The target is the endoribonuclease YbeY from Thermosipho.

Target sequence: MIYNENFEYDEKFLEIMNEVLKEELKKEVNVGLVFVDRDEIEKLNKEYRRMEGPTDVLTFVYGDEDLYAEVFVCEEIVRENAEKFLSSFEDELLTVLIHAALHVAGYDHEYDTSKSEEMFRKQEYYLRKYKDN

Starting minibinder sequence: SEEELRRYAEYANDADYEVLTLRAHLEIILAMYEESGGGGESDRILAAIRSTAEDIVRVEAELETAIEQVERALEELQ

Modelled complex:
Amino acid sequence: MIYNENFEYDEKFLEIMNEVLKEELKKEVNVGLVFVDRDEIEKLNKEYRRMEGPTDVLTFVYGDEDLYAEVFVCEEIVRENAEKFLSSFEDELLTVLIHAALHVAGYDHEYDTSKSEEMFRKQEYYLRKYKDN
Amino acid sequence: SEEELRRYAEYANDADYEVLTLRAHLEIILAMYEESGGGGESDRILAAIRSTAEDIVRVEAELETAIEQVERALEELQ
């Protein structure tokens, strides 16, 4: 189940993220979803990934039954990307959440170009499945 | 170290994925330009095309750097 205390957007986003995780992991997992500002996500990126600069999303996989993973999203950056690509905030948020779910499911643990292409195809599959609902 | 190798591999995969995503966005934006016929919105669409193409160039350079780091980390493990 996806946990966010004060989720301000359509509940379908959480349902879709949960369904992607169930389909890919073949089990239900508990994931925390947290919206953070630009300064917070830069700090998390530097402290835990040892990278500089902002990012739209970070994922941390713990593997615990109570909390399998945490996903941090910077909605400010998601909005900027939507404007940049002439897309809607909702479409960009859905893309980010599906991407994060695939990351939690383990699609990027080793360098492998074929896994990047598979992850992208899976993202496109789930976007087509859920986008016009 | 193995930890460094995993970190660099993750960055390379992320950059590769980002290039694929940027190229998909660019295809959509190019289609918008063709449909616009050069009207007032075309300036916004052209700016989006330019910005996305610049991001592709930048992220491809980051990918090359990440791959070099993976190769160095592999050599150090041998």
């Amino acid at each position: 189940m996806i946990y966010n205390e004060n989720f301000e957007y359509d509940e379908k986003f959480l349902e879709i993220m949960n369904e992607v995780l169930k389909e890919e992991l073949k089990k239900e997992v508990n994931v925390g979803l947290v919206f953070v500002d630009r300064d917070e996500i830069e700090k998390l990126n530097k402290e835990y990934r040892r990278m500089e600069g902002p990012t739209d999303v970070l994922t941390f996989v713990y593997g615990d039954e109570d909390l399998y993973a945490e996903v941090f999203v910077c909605e400010e950056i998601v909005r900027e990307n939507a404007e940049k690509f002439l897309s809607s905030f909702e479409d960009e948020l859905l893309t980010v959440l599906i991407h994060a779910a695939l990351h939690v499911a383990g699609y990027d643990h080793e360098y492998d170009t074929s896994k990047s292409e598979e992850m992208f195809r899976k993202q496109e599959y789930y976007l087509r499945k859920y986008k016009d609902n | 170290s193995e930890e460094e190798l995993r970190r660099y591999a993750e960055y390379a995969n992320d950059a590769d994925y980002e290039v694929l995503t940027l190229r998909a966005h660019l295809e959509i934006i190019l289609a918008m330009y063709e449909e616009s016929g050069g009207g007032g919105e075309s300036d916004r669409i052209l700016a989006a095309i330019r910005s996305t193409a610049e991001d592709i160039v930048r992220v491809e350079a980051e990918l090359e750097t990440a791959i070099e780091q993976v190769e160095r980390a592999l050599e150090e493990l041998q």

All structures here are computer models, and every effect on binding is predicted from them, not measured.

## Step 1: H25R

The H25R edit is predicted to help binding. H25, on the binder's first helix, rests against the target's F85. Arginine keeps that contact and also forms a salt bridge with the target's E92. The gain probably comes from a side chain long enough to lie along the ring and still deliver a positive charge to the carboxylate. R25 enters the template, the best design so far, on which each step builds.

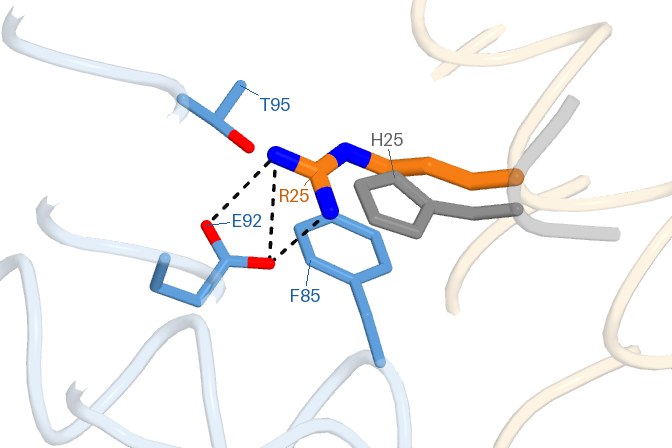
H25R, with the old side chain in gray, the new one in orange, and target residues F85, E92 and T95 in blue. These views use one predicted model apiece and draw its polar contacts as dashes; the text counts only contacts that most of the models share.

## Step 2: Y17D

With Y17D present, the binder's hold on the target is expected to loosen. This first-helix tyrosine sits among the target's H99, M119, F120 and Q123, hydrogen bonding to H99 and Q123. Aspartate bonds to target histidines H99, H103 and H109, but it gives up M119, F120 and Q123, and the binder shifts. The new polar contacts apparently cannot replace a well-packed ring. The template keeps Y17.

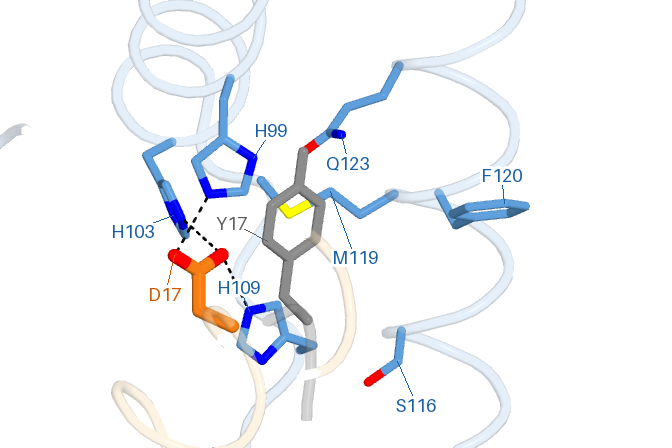
Y17D among target residues H99, H103, H109, M119, F120 and Q123.

## Step 3: A24W

A24W is expected to leave the strength of the complex about unchanged. The alanine, on the first helix, already touches the target's F120, and tryptophan extends the contact to L127. That extra surface brings no clear benefit, for reasons the contacts do not reveal, so A24 stays.

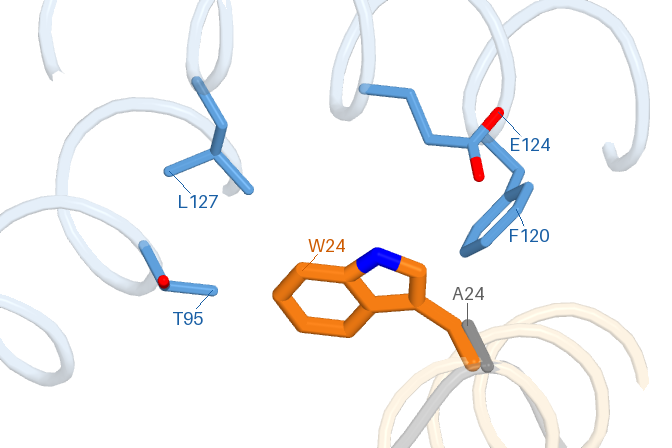
A24W beside target residues T95, F120, E124 and L127.

## Step 4: I29Y

After I29Y, predicted affinity falls far below the template's. I29, late in the first helix, lies against the target's F85. With tyrosine there, the binder cannot be placed reliably on the target, so there are no new contacts to interpret. The larger, rigid ring may simply not fit. I29 stays.

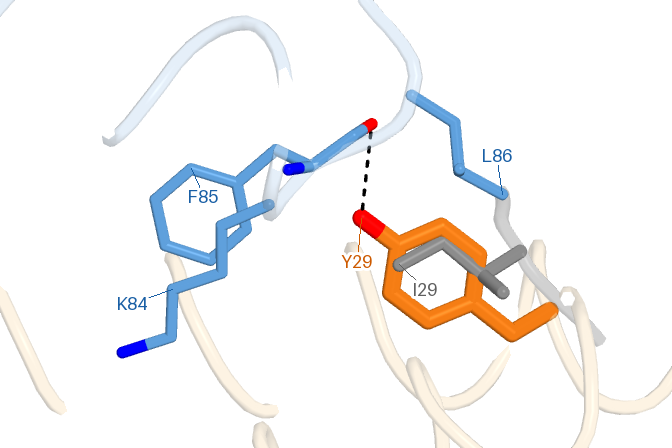
I29Y near target residues K84, F85 and L86.

## Step 5: N13E

The N13E edit is predicted to be roughly neutral for binding. This first-helix asparagine leans on the target's Y111 and hydrogen bonds to the backbone of E110 and D112. With glutamate, these give way to a backbone hydrogen bond with the target's S116, and the binder's D14 no longer sits near the like-charged target D108. Losses and gains may cancel. The edit is not kept.

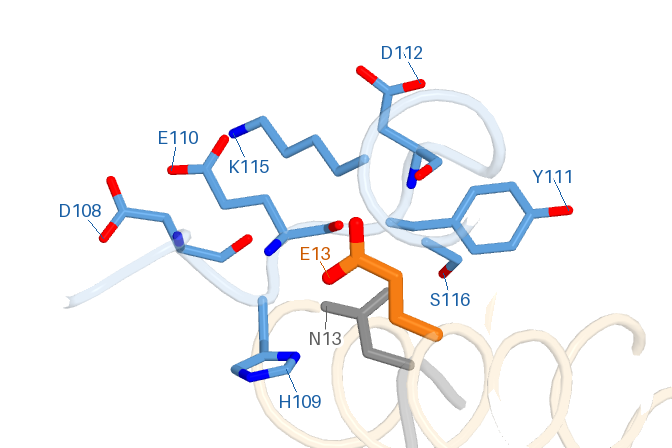
N13E with target residues D108, E110, Y111, D112 and S116.

## Step 6: E10N, D14Q, A48V and I67F

With E10N, D14Q, A48V and I67F together, the modelled hold on the target loosens. On the first helix, E10 only grazes the target's D108, whereas N10 rests on R49. Q14 meets the target's M51 but lacks the salt bridge that D14 makes with R49. On the second helix, V48 keeps alanine's contact with the target's L86, and F67 reaches Y111, where isoleucine has no steady partner.

The binder also shifts, and its Y17 loses the hydrogen bond to the target's H99 and the packing against M119. The missing salt bridge and the disturbed ring are plausible costs, but no single edit can be blamed. None is kept.

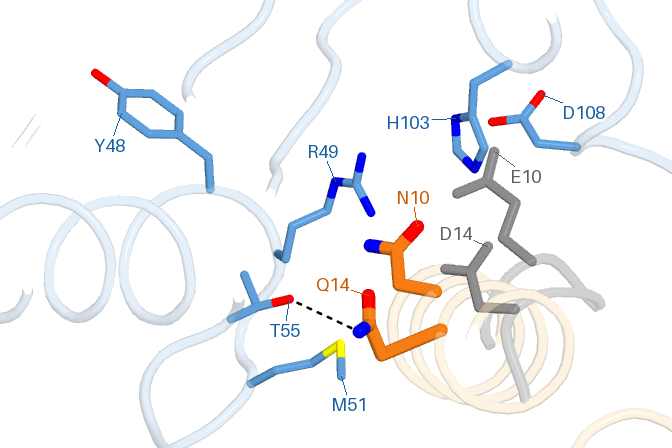
D14Q and E10N with target residues Y48, R49, M51 and D108.

## Step 7: D14R and L22M

D14R with L22M is expected to weaken the complex. Reversing the charge at binder position 14 removes the repulsion from the target's D108, but it also breaks the salt bridge to R49, and the arginine finds only glancing contacts. Further along the first helix, methionine merely brushes the target's F85, against which leucine sits well. Either loss could matter, and the template retains D14 and L22.

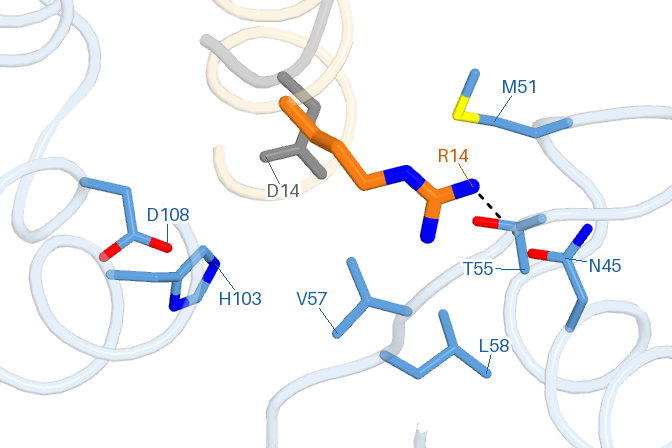
D14R near target residues N45, M51, T55, V57, L58 and D108.

## Step 8: N13F and Y17F

After N13F and Y17F, the binder shows a predicted gain in affinity over the template. F13 exchanges asparagine's hydrogen bonds to the target backbone for broad packing against the target's Y107, D108, Y111, K115, S116 and M119. F17 loses tyrosine's hydrogen bonds yet stays seated among the target's H99, M119, F120 and Q123.

This region seems to reward nonpolar rings that fill space, even at the price of hydrogen bonds. The two edits are not tested separately, so they share the credit, and both enter the template.

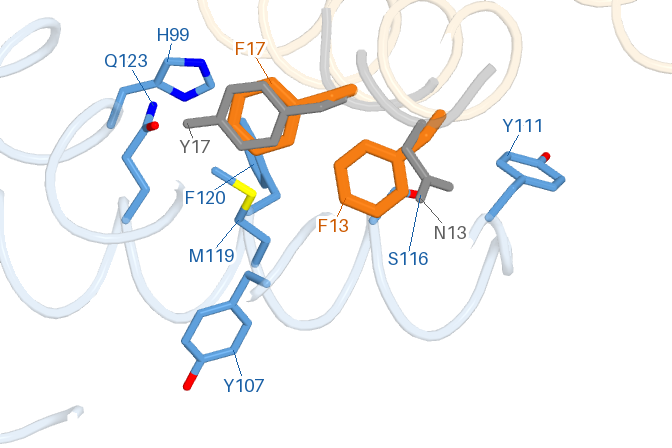
N13F and Y17F among target residues H99, Y107, Y111, S116, M119, F120 and Q123.

## Step 9: Y11Q and T21Q

The Y11Q and T21Q pair is predicted to help binding. Both sit on the first helix. Q11 preserves tyrosine's contact with the target's M51. T21 hardly reaches the target's F120, but the longer glutamine lies against that ring and hydrogen bonds to Q123. The added reach offers a plausible explanation, although the contribution of Q11 cannot be separated out. Both are carried forward.

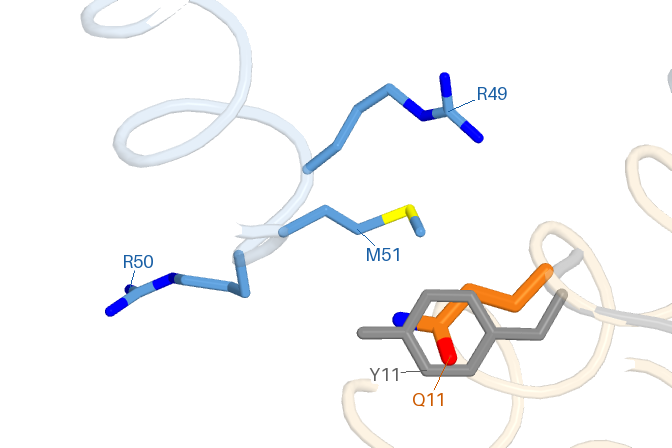
Y11Q beside target residues R49, R50 and M51.

## Step 10: Q11Y and T52K

With Q11Y and T52K present, the binder's hold is expected to loosen greatly. In the template, Q11 touches the target's M51, and T52, on the second helix, touches F85. The variant has no dependable modelled placement. Earlier templates accommodate Y11, so suspicion falls on the lysine, which would put a long, positive side chain by the target's F85 and near K84. That remains an inference, and neither edit is kept.

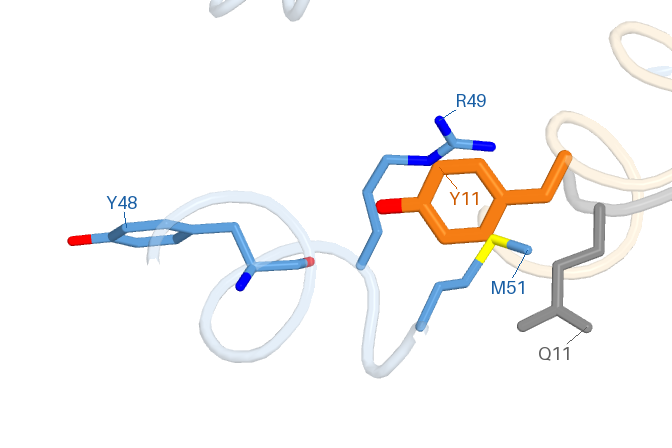
Q11Y, with the variant laid onto the template's pose, near target residues Y48, R49 and M51.

## Step 11: Q21W and I45F

Q21W with I45F is expected to weaken the complex severely. W21 still contacts the target's F120 and adds T95 and L127, but loses glutamine's hydrogen bond to Q123. On the second helix, F45 rests on the target's L86, as isoleucine does. The lost bond and the strain of accommodating two larger rings may contribute, though the contacts do not account for so large a drop. Q21 and I45 stay.

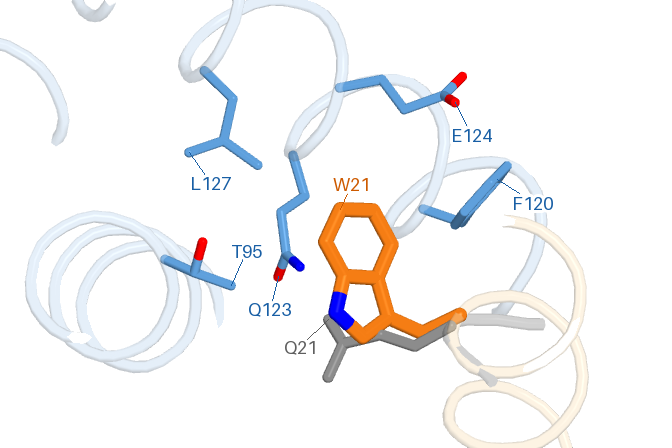
Q21W with target residues T95, F120, Q123 and L127.

## Step 12: S36A

After S36A, computed affinity is about level with the template's. Position 36 lies in a binder loop, where neither serine nor alanine makes lasting contact with the target, which presumably explains the indifference. The template keeps S36.

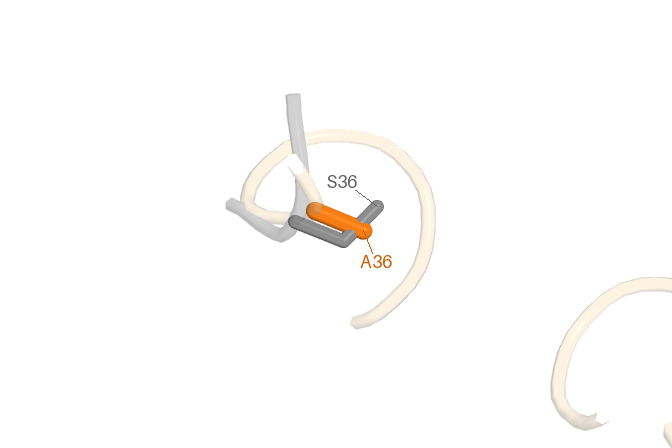
S36A, with no target residue close enough to be drawn.

## Step 13: R7I, A9H, D16A and I29L

The combination of R7I, A9H, D16A and I29L, all on the first helix, is predicted to help binding. I7 keeps the contact with the target's R50 without arginine's like charge. H9 rests on the target's Y111, as alanine does, and adds hydrogen bonds to the backbone of Y111 and D112. A16 gives up aspartate's packing against the target's T113 and S116 and its hydrogen bond to S116. L29 lies against the target's L86, where isoleucine meets F85.

Elsewhere, the binder's Q11 gains a hydrogen bond to the backbone of the target's R49, and its F13 reaches the target's H103. Less repulsion and new backbone bonds plausibly outweigh the losses, but the individual effects are unknown. All four edits enter the template.

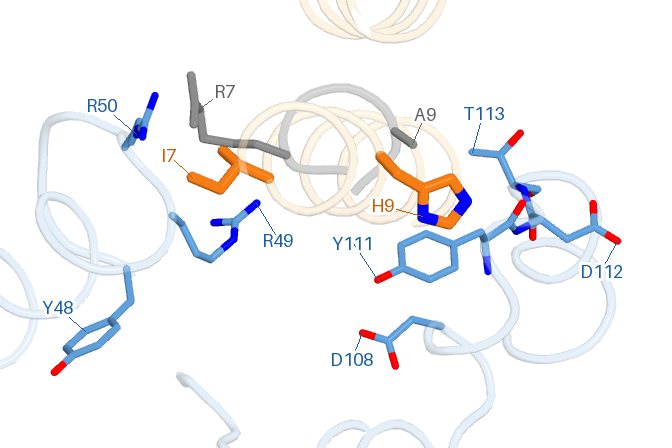
A9H and R7I with target residues R49, R50, Y111 and D112.

## Step 14: H9I, Q11Y, F13D and A48I

With H9I, Q11Y, F13D and A48I in place, the predicted hold loosens sharply. I9 and Y11 still touch the target's Y111 and M51, respectively, but both lose their hydrogen bonds to its backbone. D13 replaces phenylalanine's extensive packing with a hydrogen bond to the backbone of the target's E110. I48 stays on the target's L86, while the binder's L29 and I45 come away from it, perhaps pushed off by the added bulk.

A new salt bridge from the binder's E10 to the target's R49 evidently cannot offset losses spread so widely. None of the edits is kept.

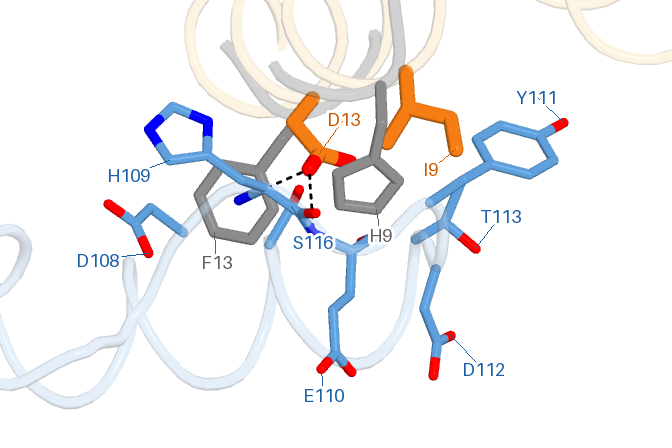
F13D and H9I near target residues D108, E110, Y111, D112 and S116.

## Step 15: D14P and L20Y

D14P with L20Y is expected to weaken the complex. Y20, on the first helix, retains leucine's contacts with the target's E117 and F120, adds S116, and hydrogen bonds to E117. Proline, however, abandons the salt bridge to the target's R49 and, lacking an amide hydrogen, may distort the helix.

Nearby contacts do rearrange: the binder's Y8 engages the target's D112 and T113, while I7 leaves the target's R50 and H9 loses part of its grip on Y111 and D112. Proline is the likelier culprit, though it is not tested alone. The template is unchanged.

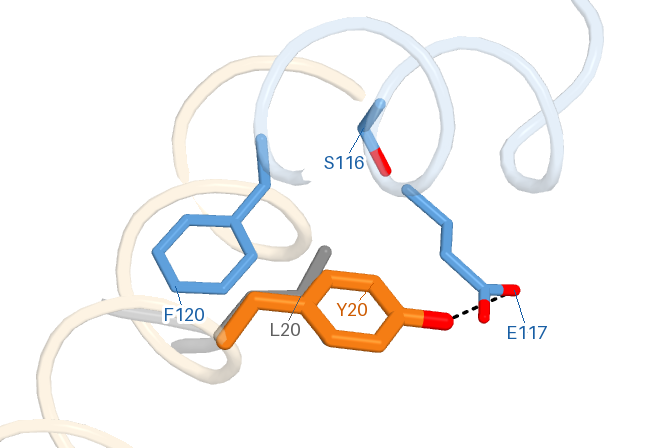
L20Y beside target residues S116, E117 and F120.

## Step 16: F13E and L22F

After F13E and L22F, the binder shows a large predicted loss in affinity. F13 nestles among the target's H103, Y107, D108, K115, S116 and M119, whereas glutamate only skims that region. F22 keeps leucine's contact with the target's F85. Glutamate is about as good as asparagine in step 5, so any cost at position 13 probably reflects the missing ring more than the added charge. A penalty from F22 cannot be excluded, and neither edit is kept.

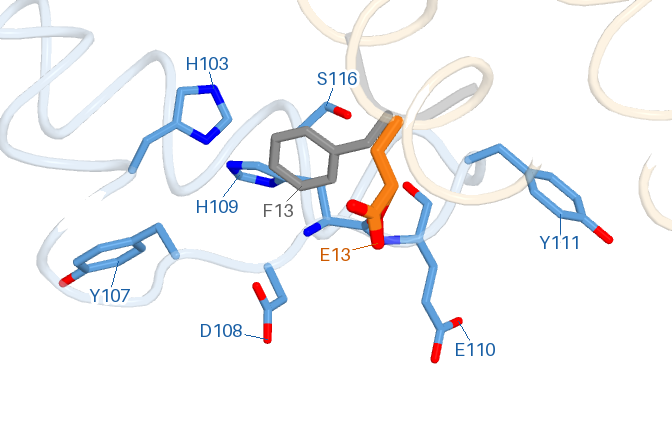
F13E among target residues H103, Y107, D108, Y111 and S116.

## The final design

The best design is the template from step 13, with a confidently modelled interface and predicted binding far better than the starting design's. It carries R7I, A9H, Y11Q, N13F, D16A, Y17F, T21Q, H25R and I29L.

Final minibinder sequence: SEEELRIYHEQAFDAAFEVLQLRARLEILLAMYEESGGGGESDRILAAIRSTAEDIVRVEAELETAIEQVERALEELQ

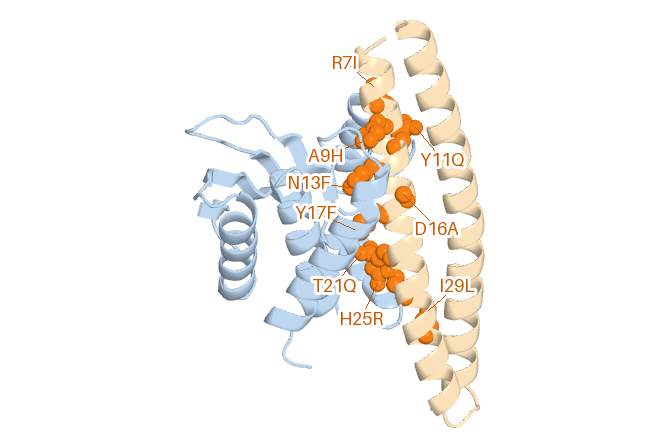
The whole final complex, with the target in pale blue, the binder in pale orange, and side chains that differ from the start as orange spheres.

## What this target wants

The predictions favor an interface carried mainly by the binder's first helix. At its centre are phenylalanines at 13 and 17, packed on the target surface around Y107, H99, M119 and F120, with the binder's L20 and Q21 also covering F120. Charged partners flank this core: the binder's D14, R25 and D55 pair with the target's R49, E92 and K84, respectively. The favored design also has hydrogen-bonding side chains at 9, 11 and 21 and an uncharged one at 7, although these arrive in combined edits. Around the target's F85 and L86, it uses small or aliphatic side chains at binder positions 22, 29, 32, 45, 48 and 52.

The predictions argue against exchanging either central ring for an acid, and every variant that removes D14 fares worse. They also discourage bulk or charge at the binder's 22, 29, 45, 48 and 52, though only I29Y shows this in isolation. More contact is not enough by itself, as tryptophan at 24 brings no clear predicted gain.